Nanobody mutations at the interface with UDP-N-acetylglucosamine kinase

The target was a bacterial UDP-N-acetylglucosamine kinase, and the binder was a nanobody (VHH) of 122 residues.

Target sequence: MSDPVLHLLAGPNGAGKSTFNARVLSPVTHLPFVNADEIAHARWPGTESVHAYDASKVAAGLRAEFLSARSSFVTETVFSHESKVELVQSAVSAGYLVTLHVIAIPVETAVARVRNRVDQGGHSVPEAKIRERYDRLWPLLRSAIEMVDRAQVYDNSSARRPFRTIARFDRGHLLGQADWPTWLPSALCS

Starting nanobody: EVQLVESGGGVVQPGRSLRLSCAASGFPILDRYMHWVRQAPGKGLEWIGNIDVALRINYNPSLKSLVTISRDDSTNTLYLQMNSLRAEDTAIYYCARGLGPSAGNLGKLTSWGKGTLVTVSS

Co-folded model of the target and the binder:
């Protein structure tokens, strides 16, 4: 009846994507959340990093099933690989109203938060992988912003002002003024 | 090729328990949301519950006290345990593969079994 909706949460490791869904999206949308980290934790507790690829394959298959059925959902990704641009293209082609939520933090914040998460028994990502993904994701997200129905960029670098809106886009067009932090890579801001 | 085959139906007296099975082939049930749905005579489809890819089990609140969903990944089989059966539980019971814990919208179930008939009768 109405068009299916996809909420895509994107940003570096440690950005707070799952927290954003739990606190901002889930209470309003009540949509299923396709999350590879949740799958890894549920199926392989204590060995999640060894099975990260297995969990990502399950998540990818589930996303494909949602798209094929034109069913609304929420998912998250670092967005550091071209396959995620392809995911957006597939959703748009299937008639989804796609909203992209970009959660930005400085790279050193990403590294620090992942280390703290590991110290508390959370999922491990090697620091070199975090930095590599960080460098790759911003140009891909810029391309995605031009493809989706709506995009909103948040600064989650401060505990005092979590998920602060810094830019809003409608079908690739910036609405009003952006409040770009100086640390945000130029690939996104241009 | 995805196939779902239900079994374990039959005639059962009120107050008894019954366990239904759904043998799946063509995919690991561990990797998909799996559902039980029933249709009583002359009525619409009623969602019973599911098990999701994160191993969470969700039930229709009106049936929650009467049913238990489980699975055996080694035999790729989904189960529905029903207790304290009543005449109103007479229905064709379907196993289905579908989407998410919000599959109360049954149009999102992508593959269905042929069903197994349960008749609760004195």
């Amino acid at each position: 009846m109405s068009d299916p909706v996809l909420h895509l949460l994107a940003g570096p490791n440690g950005a707070g994507k799952s927290t954003f869904n739990a606190r901002v999206l889930s209470p309003v949308t009540h949509l299923p959340f396709v999350n590879a980290d949740e799958i890894a934790h549920a199926r392989w507790p204590g060995t999640e990093s060894v099975h990260a690829y297995d969990a990502s394959k399950v998540a990818a298959g589930l996303r494909a099933e949602f798209l094929s059925a034109r069913s609304s959902f929420v998912t998250e990704t670092v967005f550091s690989h071209e396959s995620k641009v392809e995911l957006v293209q597939s959703a748009v082609s299937a008639g989804y109203l796609v909203t992209l939520h970009v959660i930005a933090i400085p790279v050193e914040t990403a590294v620090a938060r992942v280390r703290n998460r590991v110290d508390q028994g959370g999922h491990s990502v090697p620091e070199a992988k975090i930095r590599e993904r960080y460098d790759r994701l911003w140009p891909l997200l810029r391309s995605a912003i031009e493809m989706v129905d709506r995009a909103q960029v948040y600064d989650n670098s401060s505990a005092r002002r979590p998920f602060r809106t810094i830019a809003r886009f409608d079908r690739g067009h910036l609405l009003g003024q952006a409040d770009w932090p100086t640390w945000l890579p130029s690939a996104l801001c241009s | 090729e995805v196939q779902l085959v239900e079994s374990g139906g039959g005639v059962v007296q009120p107050g008894r328990s019954l366990r239904l099975s759904c043998a799946a082939s063509g995919f690991p049930i561990l990797d998909r949301y799996m559902h039980w749905v029933r249709q009583a005579p002359g009525k619409g489809l009623e969602w019973i519950g599911n098990i999701d890819v994160a191993l969470r089990i969700n039930y229709n609140p009106s049936l929650k006290s009467l049913v238990t969903i489980s699975r055996d990944d080694s035999t790729n089989t989904l189960y529905l345990q029903m207790n304290s059966l009543r005449a109103e539980d007479t229905a064709i019971y379907y196993c289905a593969r579908g989407l998410g814990p919000s599959a109360g919208n049954l149009g999102k179930l992508t593959s269905w079994g042929k069903g197994t008939l349960v008749t609760v009768s004195s």

The site on the target combined helical residues (E38, I39, A42, R43, V58, G61, L62, E65, F66, A69) with loop residues (H30 to F33, R70, S71). Numbering runs sequentially along each chain and follows no antibody scheme. All structures and binding outcomes here were computed with a model, and none was measured. Each round mutated the baseline, meaning the best nanobody so far, and was compared with it.

Round 1 was L99P in CDR3, where the leucine rested against target E65 and F66. The variant ranked far better and became the baseline. Proline kept both contacts and added target A69 and S71, while binder R32 gained contact with target G61, and binder Y33 with target F66. The compact, rigid ring probably let the loop settle more closely against the helix.

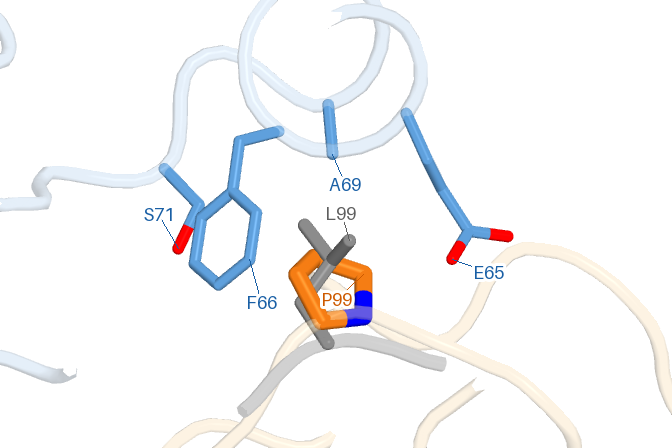
L99P beside target E65, F66, A69 and S71, with the old side chain gray, the new one orange and target residues blue. Each close-up shows one of several predicted models, with close polar atoms joined by dashes; the text goes by what most predictions agree on, which may be fewer bonds.

Round 2 tried P99W, replacing the proline that lay against target E65, F66, A69 and S71. Predicted binding was greatly reduced, so proline stayed. The variant could not be placed reliably on the target, leaving no contacts to interpret, though the indole may simply have been too large.

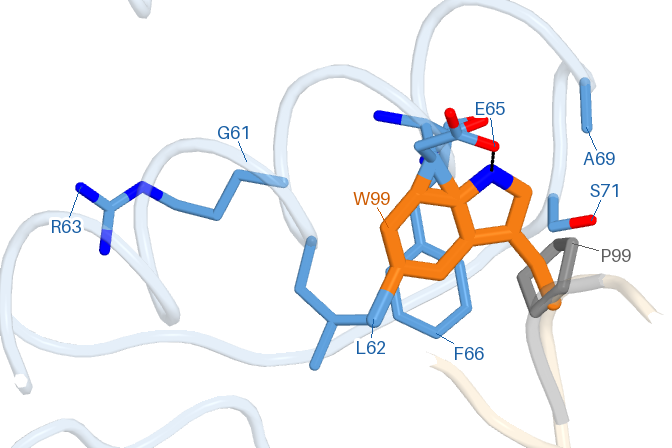
P99W among target residues including L62, E65, F66 and A69.

Round 3 combined V53P+G100S. In CDR2, V53 touched target I39 and L62, while G100 in CDR3 grazed target P32 and F66. Predicted affinity increased, and both mutations were carried forward. P53 kept the same hydrophobic partners, and S100 added only a faint contact with target S71. Both substitutions restrict the backbone, so stiffer loops may have helped, but neither can be credited alone.

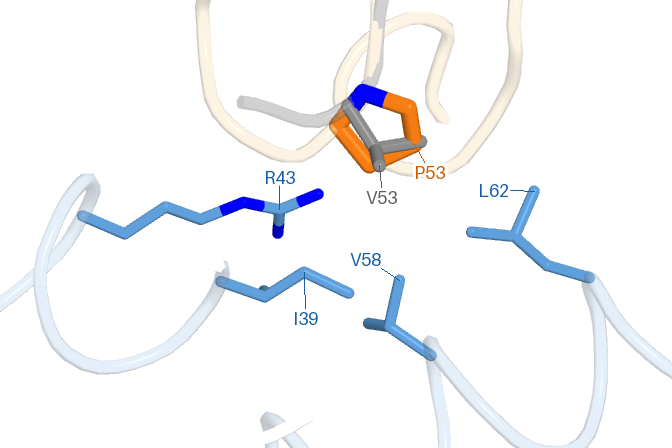
V53P with target I39, R43, V58 and L62.

Round 4 was P99Y, again at the proline touching target E65, F66, A69 and S71. It ranked worse and was dropped. Tyrosine reached target P32 but retained only F66 of the former partners. A long aromatic side chain apparently could not reproduce the close fit of proline at the end of the helix.

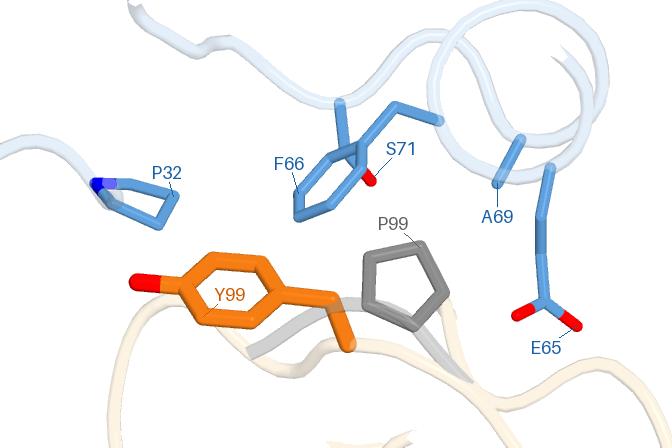
P99Y with target P32, E65, F66, A69 and S71.

Round 5 made G98A in CDR3, where glycine lightly brushed target E65. Predicted affinity decreased, and glycine was retained. Alanine made no lasting contact. Binder P101 and L109 picked up target P32 and A69 respectively, but binder P99 lost target S71, and binder K108 lost its hydrogen bonds to the backbone of target A69 and R70. The added methyl group probably shifted the loop.

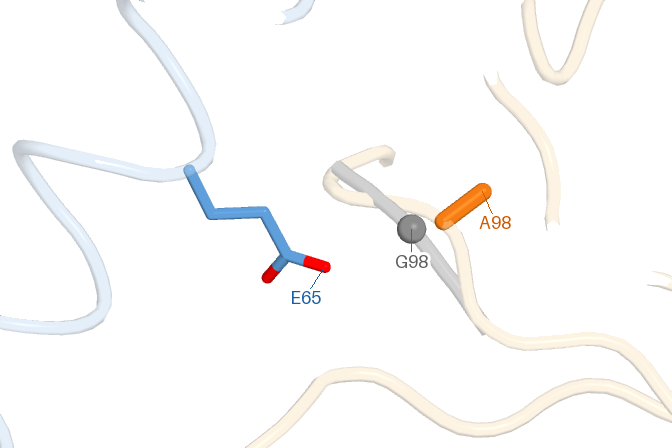
G98A near target E65.

Round 6 paired D31T+P53Y. In CDR1, D31 formed a salt bridge with target R43 and touched target V58, while P53 lay on target I39 and L62. The pair ranked far worse and was set aside. T31 kept the V58 contact without the salt bridge. Y53 retained the proline's partners and hydrogen bonded to the backbone of target F33, but binder L55 came off target A42. The lost charge, the added bulk or both could have been responsible.

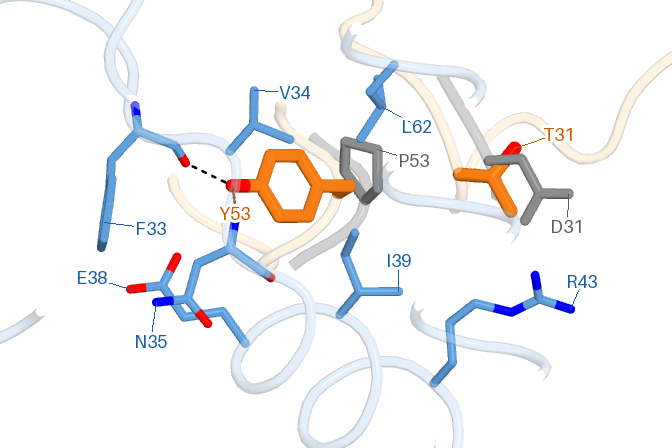
D31T+P53Y with target residues including F33, I39, R43 and L62.

Round 7 tested D31T+G98Q, changing the aspartate that met target R43 and V58 and the glycine beside target E65. Predicted binding was sharply reduced, and neither was kept. No trustworthy bound arrangement emerged. Removing a charge while constraining a glycine position may have disturbed both loops, although their effects could not be separated.

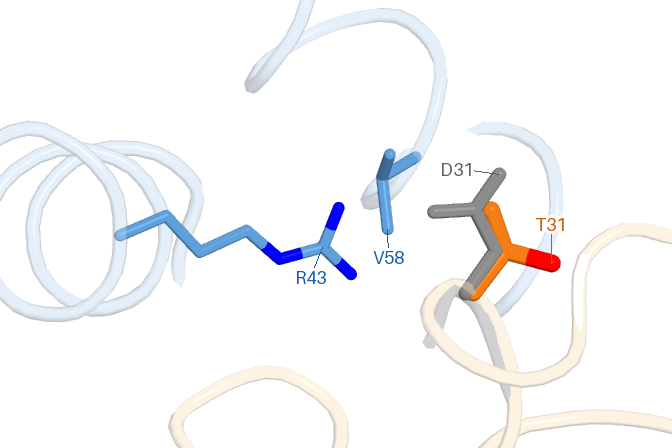
D31T laid onto the baseline pose, with target R43 and V58.

Round 8 introduced D31S alone, at the same aspartate contacting target R43 and V58. This ranked worse, leaving the baseline as it was. Serine still touched V58, but the salt bridge was gone and no other contacts changed. That made it the cleanest evidence that a negative charge mattered here.

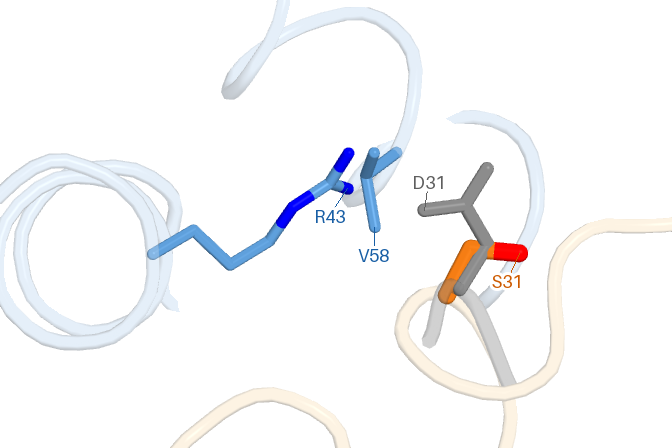
D31S with target R43 and V58.

Round 9 was R56F in CDR2, where arginine formed a salt bridge with target E38. Predicted affinity decreased steeply, so arginine remained. Phenylalanine only skimmed E38, and its neutral ring presumably offered the carboxylate little in place of a positive charge.

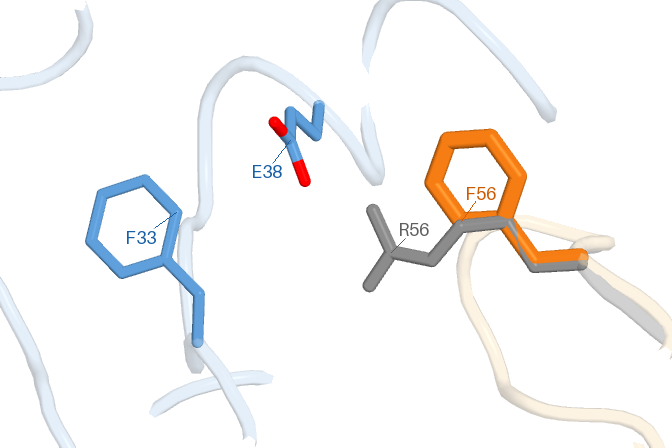
R56F with target F33 and E38.

Round 10 changed adjacent CDR1 residues with L30E+D31Y. L30 leaned on target R43, while D31 paired with that arginine and touched target V58. The variant ranked far worse and was discarded. E30 kept the R43 contact and formed its own salt bridge there, while Y31 held only V58. Binder R71 also came close to the like-charged target R43, and binder P53 lost target I39. The relocated salt bridge apparently could not offset these changes.

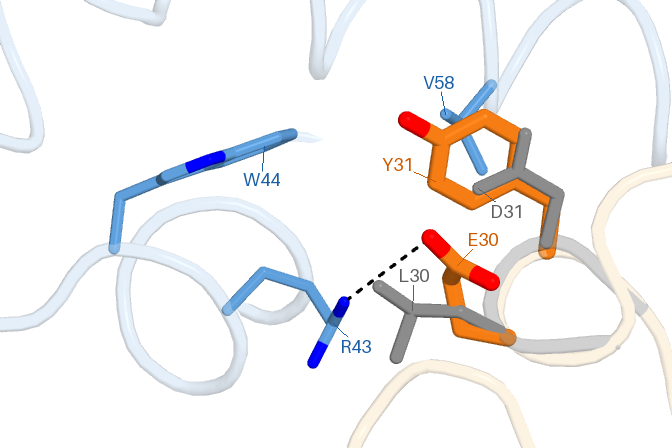
L30E+D31Y with target R43, W44 and V58.

Round 11 was D31G+S102G. D31 engaged target R43 and V58, whereas S102 in CDR3 had no consistent partner. Predicted binding was much reduced, and the baseline stood. G31 merely grazed target V58 and L62, and binder P53 again lost target I39. In CDR3, P99 and K108 gained contacts with target S71, and P101 with target P32. The missing salt bridge and extra flexibility plausibly outweighed those gains.

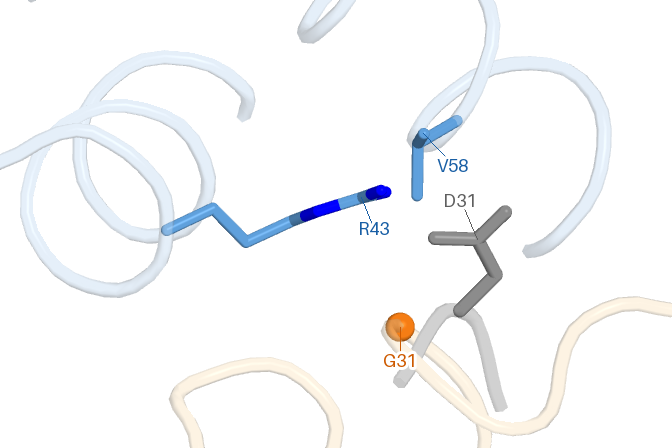
D31G with target R43 and V58.

Round 12 tried L30A+P101N. L30 rested on target R43, and P101 in CDR3 had no stable contact. Predicted binding improved, and this became the baseline. A30 still touched R43, while N101 and binder Y33 both met target P32. Binder P99 added a backbone hydrogen bond to target S71, which binder K108 now also touched. Replacing the proline may have let CDR3 seat more fully, but neither mutation was tested alone.

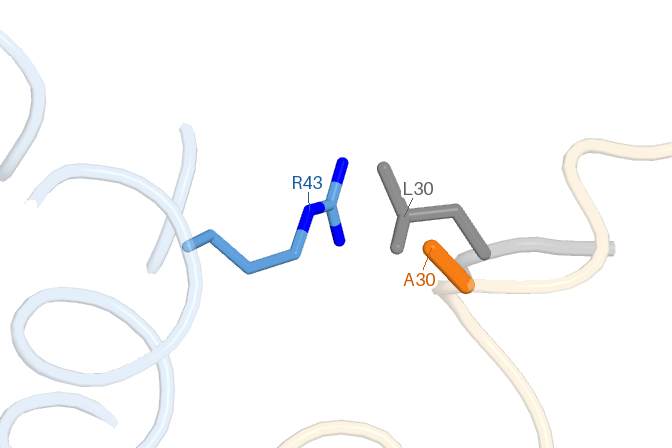
L30A beside target R43.

Round 13 combined R56T+K108N. R56 paired with target E38 and by now also hydrogen bonded to the backbone of target F33. K108 in CDR3 bonded to the backbone of target A69 and R70 and touched target S71. Predicted affinity decreased greatly, and both original residues stayed. The modelled complex was too uncertain to read, but shorter, neutral side chains likely could not maintain those polar links.

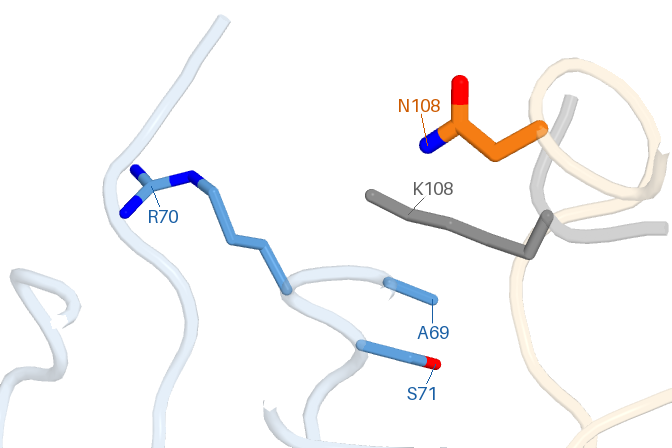
K108N laid onto the baseline pose, with target A69, R70 and S71.

Round 14 applied R56F to the updated baseline, where the arginine held target E38 and the F33 backbone. It ranked far worse and was not adopted. This time no dependable binding geometry was predicted. As in round 9, losing the charge pair was a likely cause.

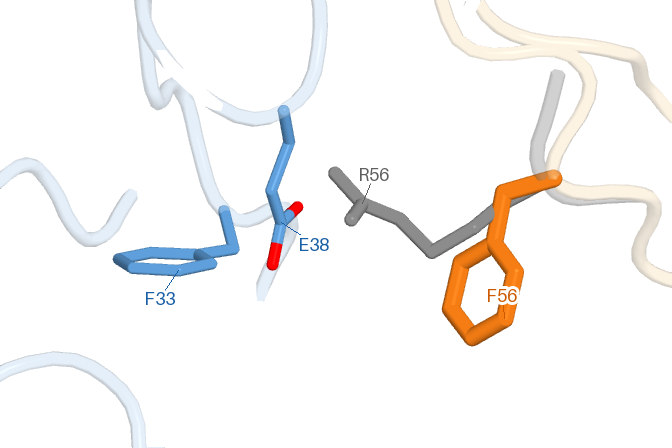
R56F laid onto the baseline pose, with target F33 and E38.

Round 15 was P53W+P99V. P53 sat on target I39 and L62, while P99 contacted target E65, F66, A69 and S71, with a backbone hydrogen bond to S71. Predicted binding was strongly reduced, so both prolines stayed. W53 spread further onto target V34 and F66, while V99 lost A69 and the hydrogen bond. Binder Y33 lost target L62, and binder A54 lost target E38. Tryptophan may have crowded its neighbours and valine may have loosened CDR3, with the share of each unknown.

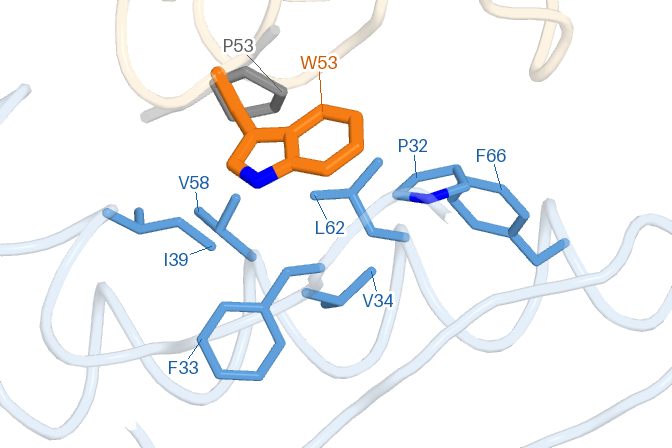
P53W with target residues including V34, I39, L62 and F66.

The best design overall came from round 12. It carried L30A+V53P+L99P+G100S+P101N, ranked far better than the start and had a confidently predicted interface.

Final nanobody: EVQLVESGGGVVQPGRSLRLSCAASGFPIADRYMHWVRQAPGKGLEWIGNIDPALRINYNPSLKSLVTISRDDSTNTLYLQMNSLRAEDTAIYYCARGPSNSAGNLGKLTSWGKGTLVTVSS

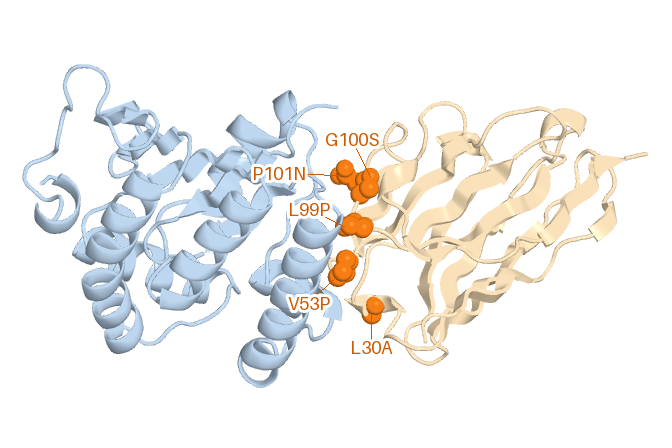
The final complex, with the target pale blue, the binder pale orange and side chains that differ from the start as orange spheres.

For this target, the predictions favored complementary charges around compact hydrophobic packing. They preferred an acidic binder D31 against target R43 and a basic binder R56 against target E38. Binder R32 and R97 paired with target E65, and binder K108 reached the backbone of target A69 and R70, although none of these was varied alone. For packing, the clearest preference was proline at binder position 99, against target F66 and A69. It was accompanied by binder P53 on target I39 and L62, and binder Y33 on target P32, L62 and F66. In the binder, the predictions argued against removing the charge at 31 or 56, placing aromatics at 99, or adding a side chain at G98. Aromatics at 53 also looked unfavorable, though they appeared only alongside other mutations.